User: The target is a bacterial SnoaL-like domain-containing protein.

Target sequence: MQVPVPGYPSNTGVMMSNPTSAADLLKRSLDTFLAKDMRGWADLCAEDVVAEFPFAPEGSPSRFEGREALYEYLRGYPDLIDVKEIPTLKIYPTDDENTAIAEWSVTGSVLTNGNPYNMRYATFVTFRDGQIINYREYWNPQVFLNALSGQSF

Starting minibinder: NEEREELERQLQTAKALMFFSEQNYKFAERYYKKYAGNKKKREEFAQITKDYEERKAQFKREIEELERQLQ

The two are predicted to dock like this:
Amino acid sequence: MQVPVPGYPSNTGVMMSNPTSAADLLKRSLDTFLAKDMRGWADLCAEDVVAEFPFAPEGSPSRFEGREALYEYLRGYPDLIDVKEIPTLKIYPTDDENTAIAEWSVTGSVLTNGNPYNMRYATFVTFRDGQIINYREYWNPQVFLNALSGQSF
Amino acid sequence: NEEREELERQLQTAKALMFFSEQNYKFAERYYKKYAGNKKKREEFAQITKDYEERKAQFKREIEELERQLQ
Repeated sequence: MQVPVPGYPSNTGVMMSNPTSAADLLKRSLDTFLAKDMRGWADLCAEDVVAEFPFAPEGSPSRFEGREALYEYLRGYPDLIDVKEIPTLKIYPTDDENTAIAEWSVTGSVLTNGNPYNMRYATFVTFRDGQIINYREYWNPQVFLNALSGQSF
Repeated sequence: NEEREELERQLQTAKALMFFSEQNYKFAERYYKKYAGNKKKREEFAQITKDYEERKAQFKREIEELERQLQ
């Protein structure tokens, strides 16, 4: 039997920062989106999440009920748009500690035609028990449609 | 002239709408295939399919008319 190893420094149990806030969880969701990890993004959502895109262009769904329906919608996005950077992000807490709002943007390119893609978003997120339960996101559909315009249809 | 340029922009917009609508339908098809044994899910997808086919026909008519005007 070997002599026990002396104890390690007590700082190995240093507590992490304060509990996750709605703003922190919103920031994490944007990190997974930028990493093109759509499964990881979806897994931040509750199984029964509701997502809404009120300005979705004609012919596109504006509401998804359920994490797996939302995932199937989002999983193809990185094959259409190559998002390279989120140059701006401002997160606003609200009177509801479980709701946060982001103004943010992306830059990148459309993979099918090489056009630049520059979009601004306003996103409302509600969290419960560390999971996204509601996600409402506004973006200008004409900017998206213009980026898709040109060739390769 | 300005009128022709506007028609060309409208044509490109209609084509982009049809393309994106088709992409969204493909995503829905992938989701609903998992639930072929569920009556409610089959009925939901049947409605999605009907709505998509109607929109596609509308976009095609708009594209054809715009192309005719540009000739």

Model: All structures and binding effects here are computed predictions, not experimental measurements.

User: What does Q23Y+F27Y do in the first round?

Model: It is predicted to boost binding greatly. Binder Q23 has no stable contact, whereas Y23 lies against target G76 and L80 and hydrogen-bonds to the G76 backbone. Ring 27 shifts from target Y73 and G76 to R75 and G76. Neither mutation can be credited alone, and both enter the working design.

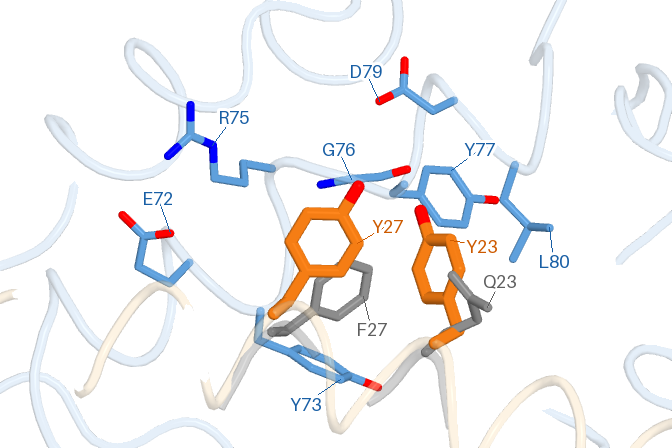
Q23Y+F27Y near target Y73, R75, G76 and L80, with old side chains gray, new ones orange and target residues blue. These views use one predicted model apiece and draw its polar contacts as dashes; the text follows the consensus of the predictions, so the two can differ.

User: What about E8Q?

Model: It scores about level with the working design and is not kept. Neither side chain holds on to the target, so this charge seems to matter little.

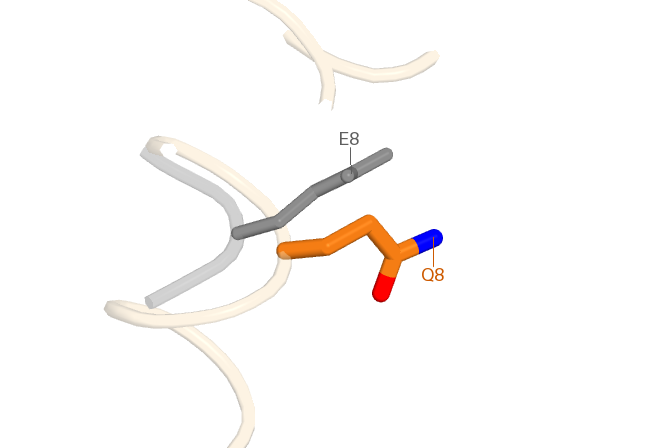
E8Q, with no target residue close enough to draw.

User: And T13A?

Model: It is expected to hurt badly. Binder T13 hydrogen-bonds to target Q142, while alanine has no hydroxyl and makes no lasting contact. Losing that bond is the likely cost, so T13 stays.

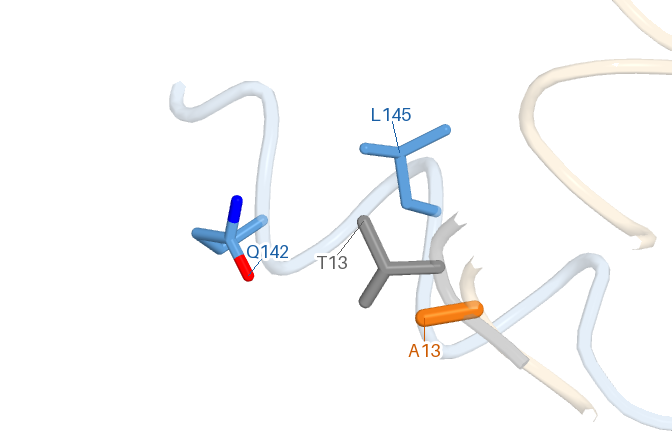
T13A beside target Q142 and L145.

User: How does Q12G fare?

Model: It scores above the working design and is adopted. Binder Q12's hydrogen bond to the target G150 backbone disappears, and glycine only grazes target S149. Meanwhile, binder F19 reaches target T112, and binder Y23 gains packing and a backbone hydrogen bond with target Y73. Removing the side chain may let the helix settle differently.

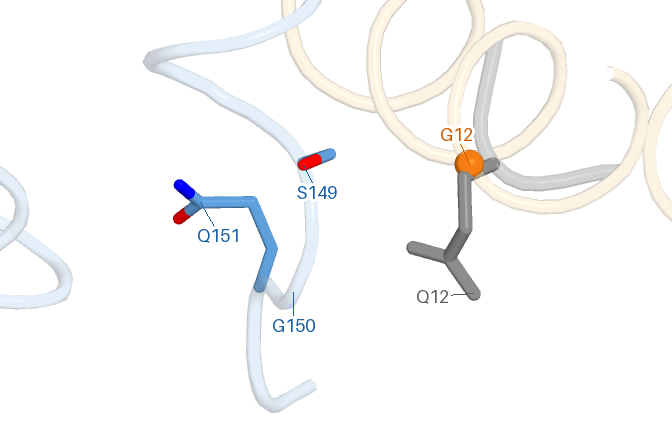
Q12G beside target S149, G150 and Q151.

User: What happens with K56M, on the second helix?

Model: It is far inferior by the score, so K56 remains. Neither lysine nor methionine engages the target, and the contacts do not explain the drop.

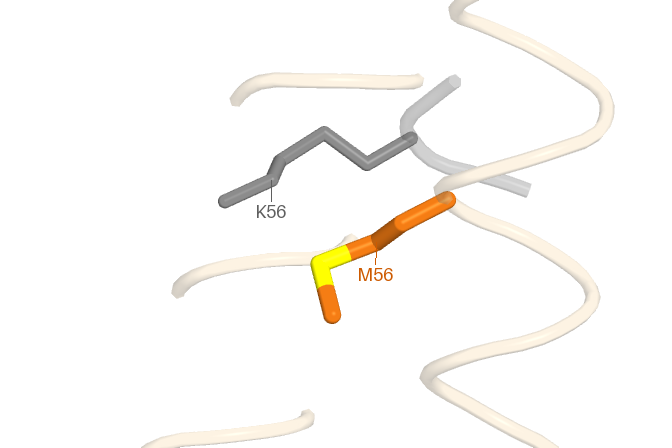
K56M, with no target residue close enough to draw.

User: And L17Y+F19I?

Model: Predicted binding is essentially unchanged, and the pair is set aside. Binder Y17 keeps leucine's contact with target L145 and adds P57 and E58. The smaller I19 keeps target L148 but loses L80 and T112. Gain and loss may cancel.

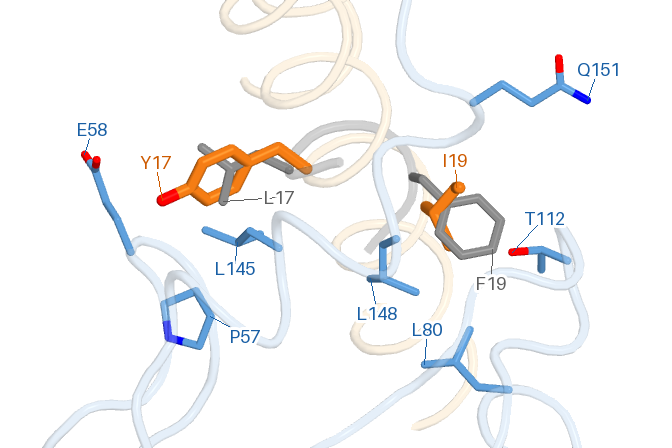
L17Y+F19I near target P57, E58, L80, T112, L145 and L148.

User: What about F19Y+R55H?

Model: It roughly ties with the working design, which stays as it is. Binder Y19 retains target L80 but gives up T112 and L148. H55 rests on target G59, where arginine only brushed E58 and G59. Either change could be masking the other.

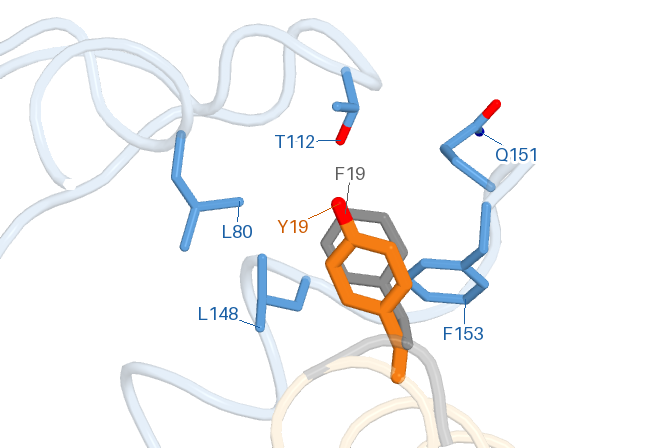
F19Y near target L80, T112 and L148.

User: What does Y23E do?

Model: It is predicted to diminish binding sharply and is dropped. Binder Y23 now nestles among target Y73, G76, Y77 and L80, hydrogen-bonding to the backbones of Y73 and Y77. Glutamate yields no reliable bound structure. A charged group probably suits this largely nonpolar site poorly, and it cannot replace the ring.

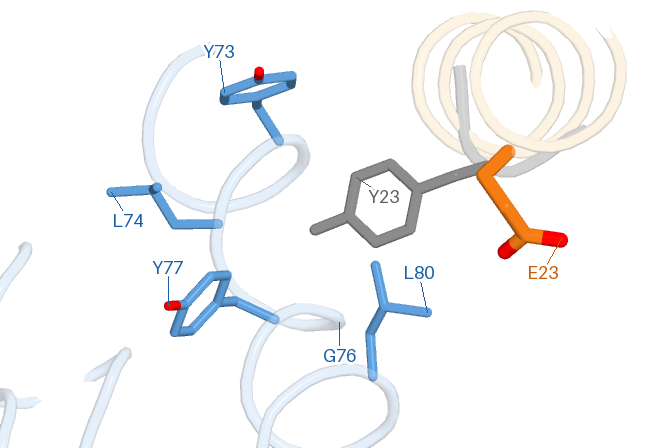
Y23E amid target Y73, G76, Y77 and L80.

User: And N24Q?

Model: It scores far below the working design. Binder N24 hydrogen-bonds to target S60 and Y73 while touching S60 and P61. Glutamine touches all three but forms neither bond, suggesting that one extra carbon misplaces the amide. N24 stays.

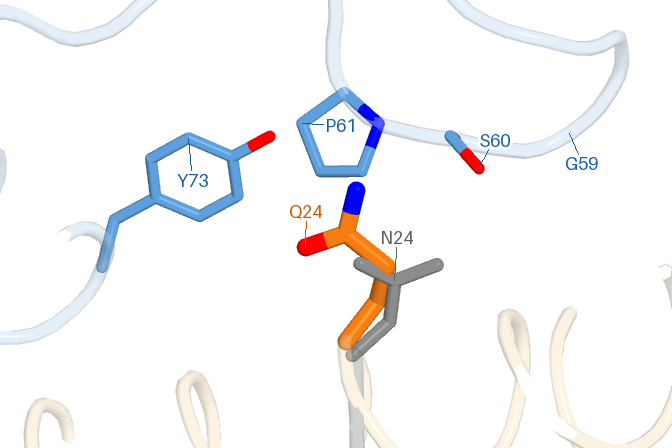
N24Q beside target S60, P61 and Y73.

User: How about F59Y?

Model: It is expected to help and joins the working design. Binder F59 has no stable contact at this stage, and tyrosine merely skims target E58. A salt bridge appears between binder K34 and target E72, but it also appears with K56M and N24Q, so the cause is unclear.

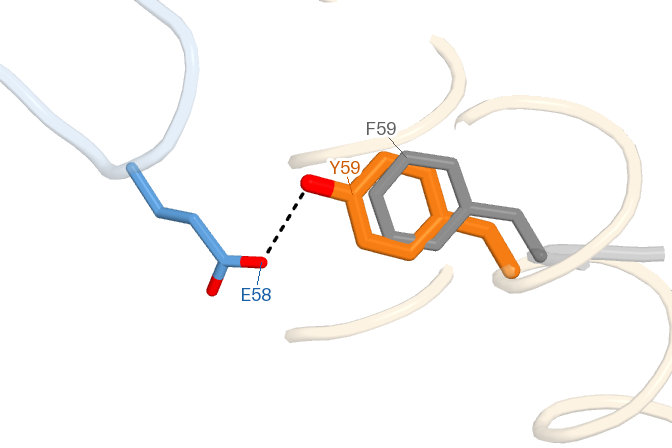
F59Y beside target E58.

User: What comes of Y27A+Y59L?

Model: The pair is superior by the score, and both mutations carry forward. Binder Y27 had come to lie against target F64, E72 and Y73, whereas alanine just brushes the last two. L59 has no lasting contact. Binder R30 gains packing on target E72 and binder Y31 on target E68, although binder N24 loses its bond to target S60. Less bulk may let the helix seat better, but this round cannot separate the mutations.

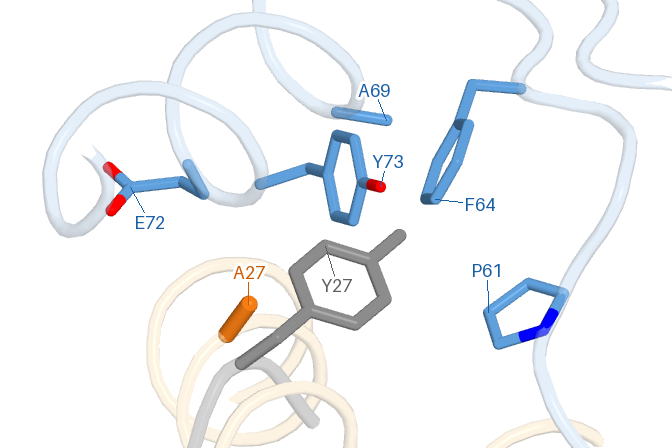
Y27A near target F64, E72 and Y73.

User: What if A27Y restores the ring alone?

Model: That is expected to hurt greatly, so A27 stays. The ring again meets target F64, E72 and Y73, and binder N24 regains hydrogen bonds, but binder Y23 loses its packing on target Y77. With position 59 unchanged, this isolates alanine's advantage. The ring may keep Y23 from seating fully.

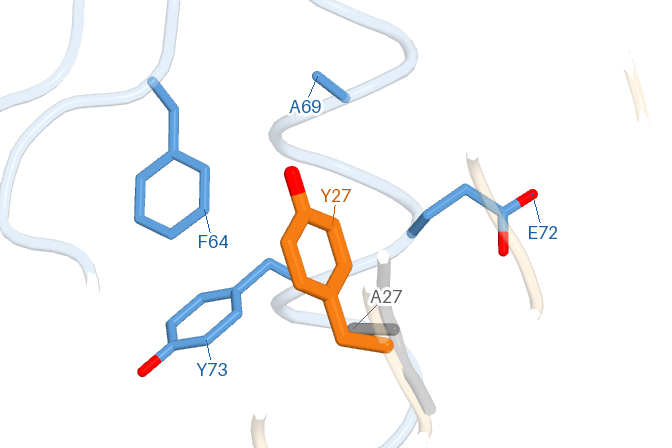
A27Y near target F64, E72 and Y73.

User: And Y31M?

Model: It scores below the working design and is discarded. Methionine touches the same target residues as tyrosine, E68, A69 and E72. A flat, rigid ring may cover that helix surface better than a flexible chain.

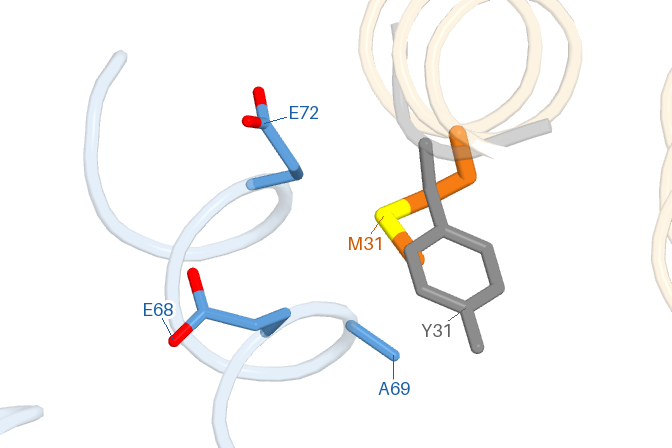
Y31M against target E68, A69 and E72.

User: What about E5A+A27Y?

Model: The combination is predicted to diminish binding substantially and is not kept. Binder position 5 is out of contact either way. Y27 returns to target F64, E72 and Y73, while packing is lost between binder Y23, R30 and Y31 and target Y77, E72 and E68, respectively. This resembles A27Y alone.

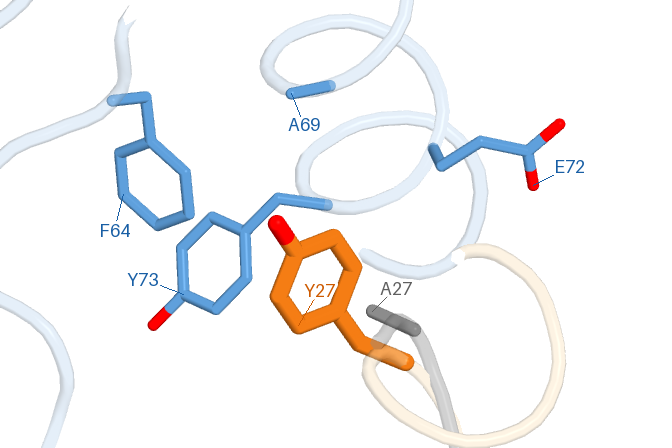
A27Y near target F64, A69, E72 and Y73.

User: And E5A by itself?

Model: It makes no real difference to the score, so E5 remains. Neither residue engages the target, which points to A27Y as the cause of the previous drop.

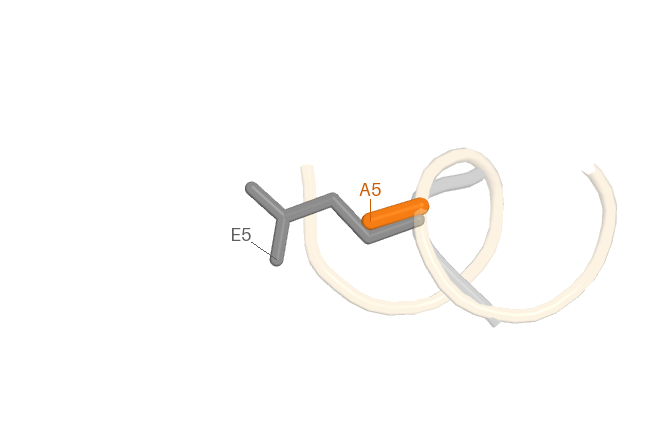
E5A, with no target residue close enough to draw.

User: How does A27L do?

Model: It is far inferior by the score and is rejected. Alanine sits lightly by target E72 and Y73, while leucine leaves the binder's placement uncertain. Together with the tyrosine result, this suggests that the present arrangement leaves little room here.

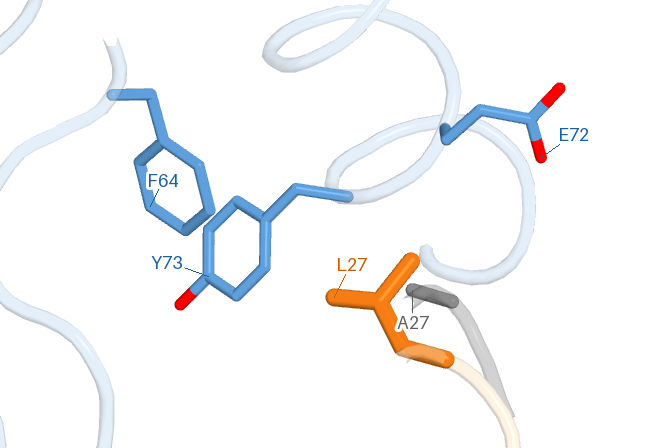
A27L near target F64, E72 and Y73.

User: What about Y23L+R30L?

Model: It is expected to hurt severely, and no dependable bound structure emerges. Leucine lacks binder Y23's ring and the hydroxyl that bonds to the target Y73 and Y77 backbones. Nor can it reproduce binder R30's salt bridge and backbone hydrogen bond with target E72. Either loss could be responsible, and neither mutation is kept.

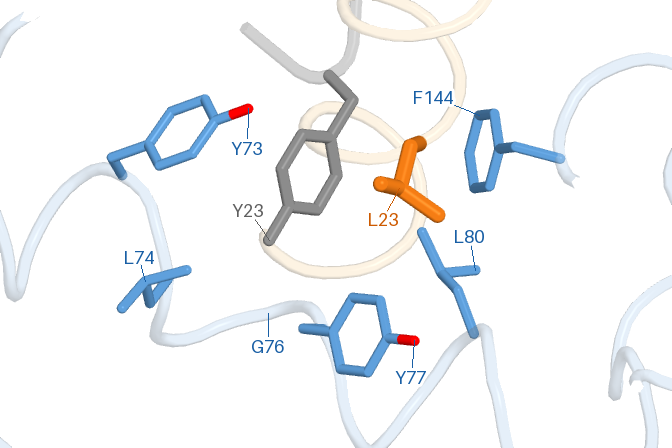
Y23L amid target Y73, G76, Y77 and L80.

User: Which design is best overall, and what does this target want?

Model: The best is the working design reached with Y27A+Y59L. It differs from the start by Q12G+Q23Y+F27A+F59L, scores far above it and has a confidently predicted interface.

Final sequence: NEEREELERQLGTAKALMFFSEYNYKAAERYYKKYAGNKKKREEFAQITKDYEERKAQLKREIEELERQLQ

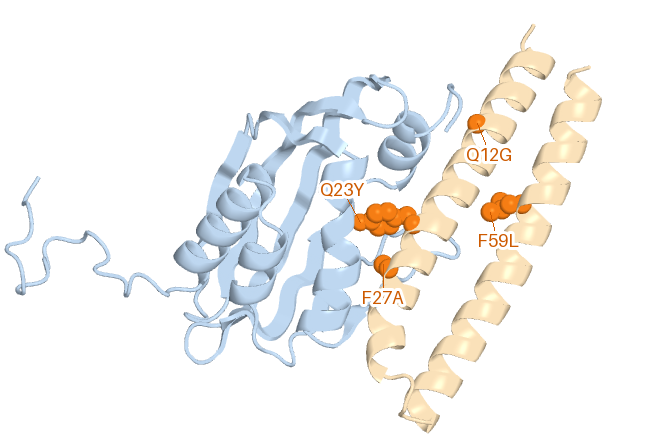
The final complex, with the target pale blue, the binder pale orange and side chains that differ from the start as orange spheres.

The predictions favor an interface carried mainly by the binder's first helix. Nonpolar A16, L17, F19 and F20 cover a patch including target P57, L80, F144, L145 and L148. At binder position 23 they favor tyrosine, combining ring packing with hydrogen bonds to the target Y73 and Y77 backbones. Further along, positively charged binder R30 and K34 pair with target E72, and aromatic binder Y31 lies over target E68, A69 and E72. On the second helix, binder R55 bonds to the target E58 backbone.

They also favor small binder residues, glycine at 12 and alanine at 27, and keeping the short polar T13 and N24, although those two show no stable hydrogen bonds to the target in the final model. The changes to avoid are glutamate at 23, bulk at 27, alanine at 13, a longer amide at 24, methionine at 31 or 56, and replacing Y23 and R30 together with leucine.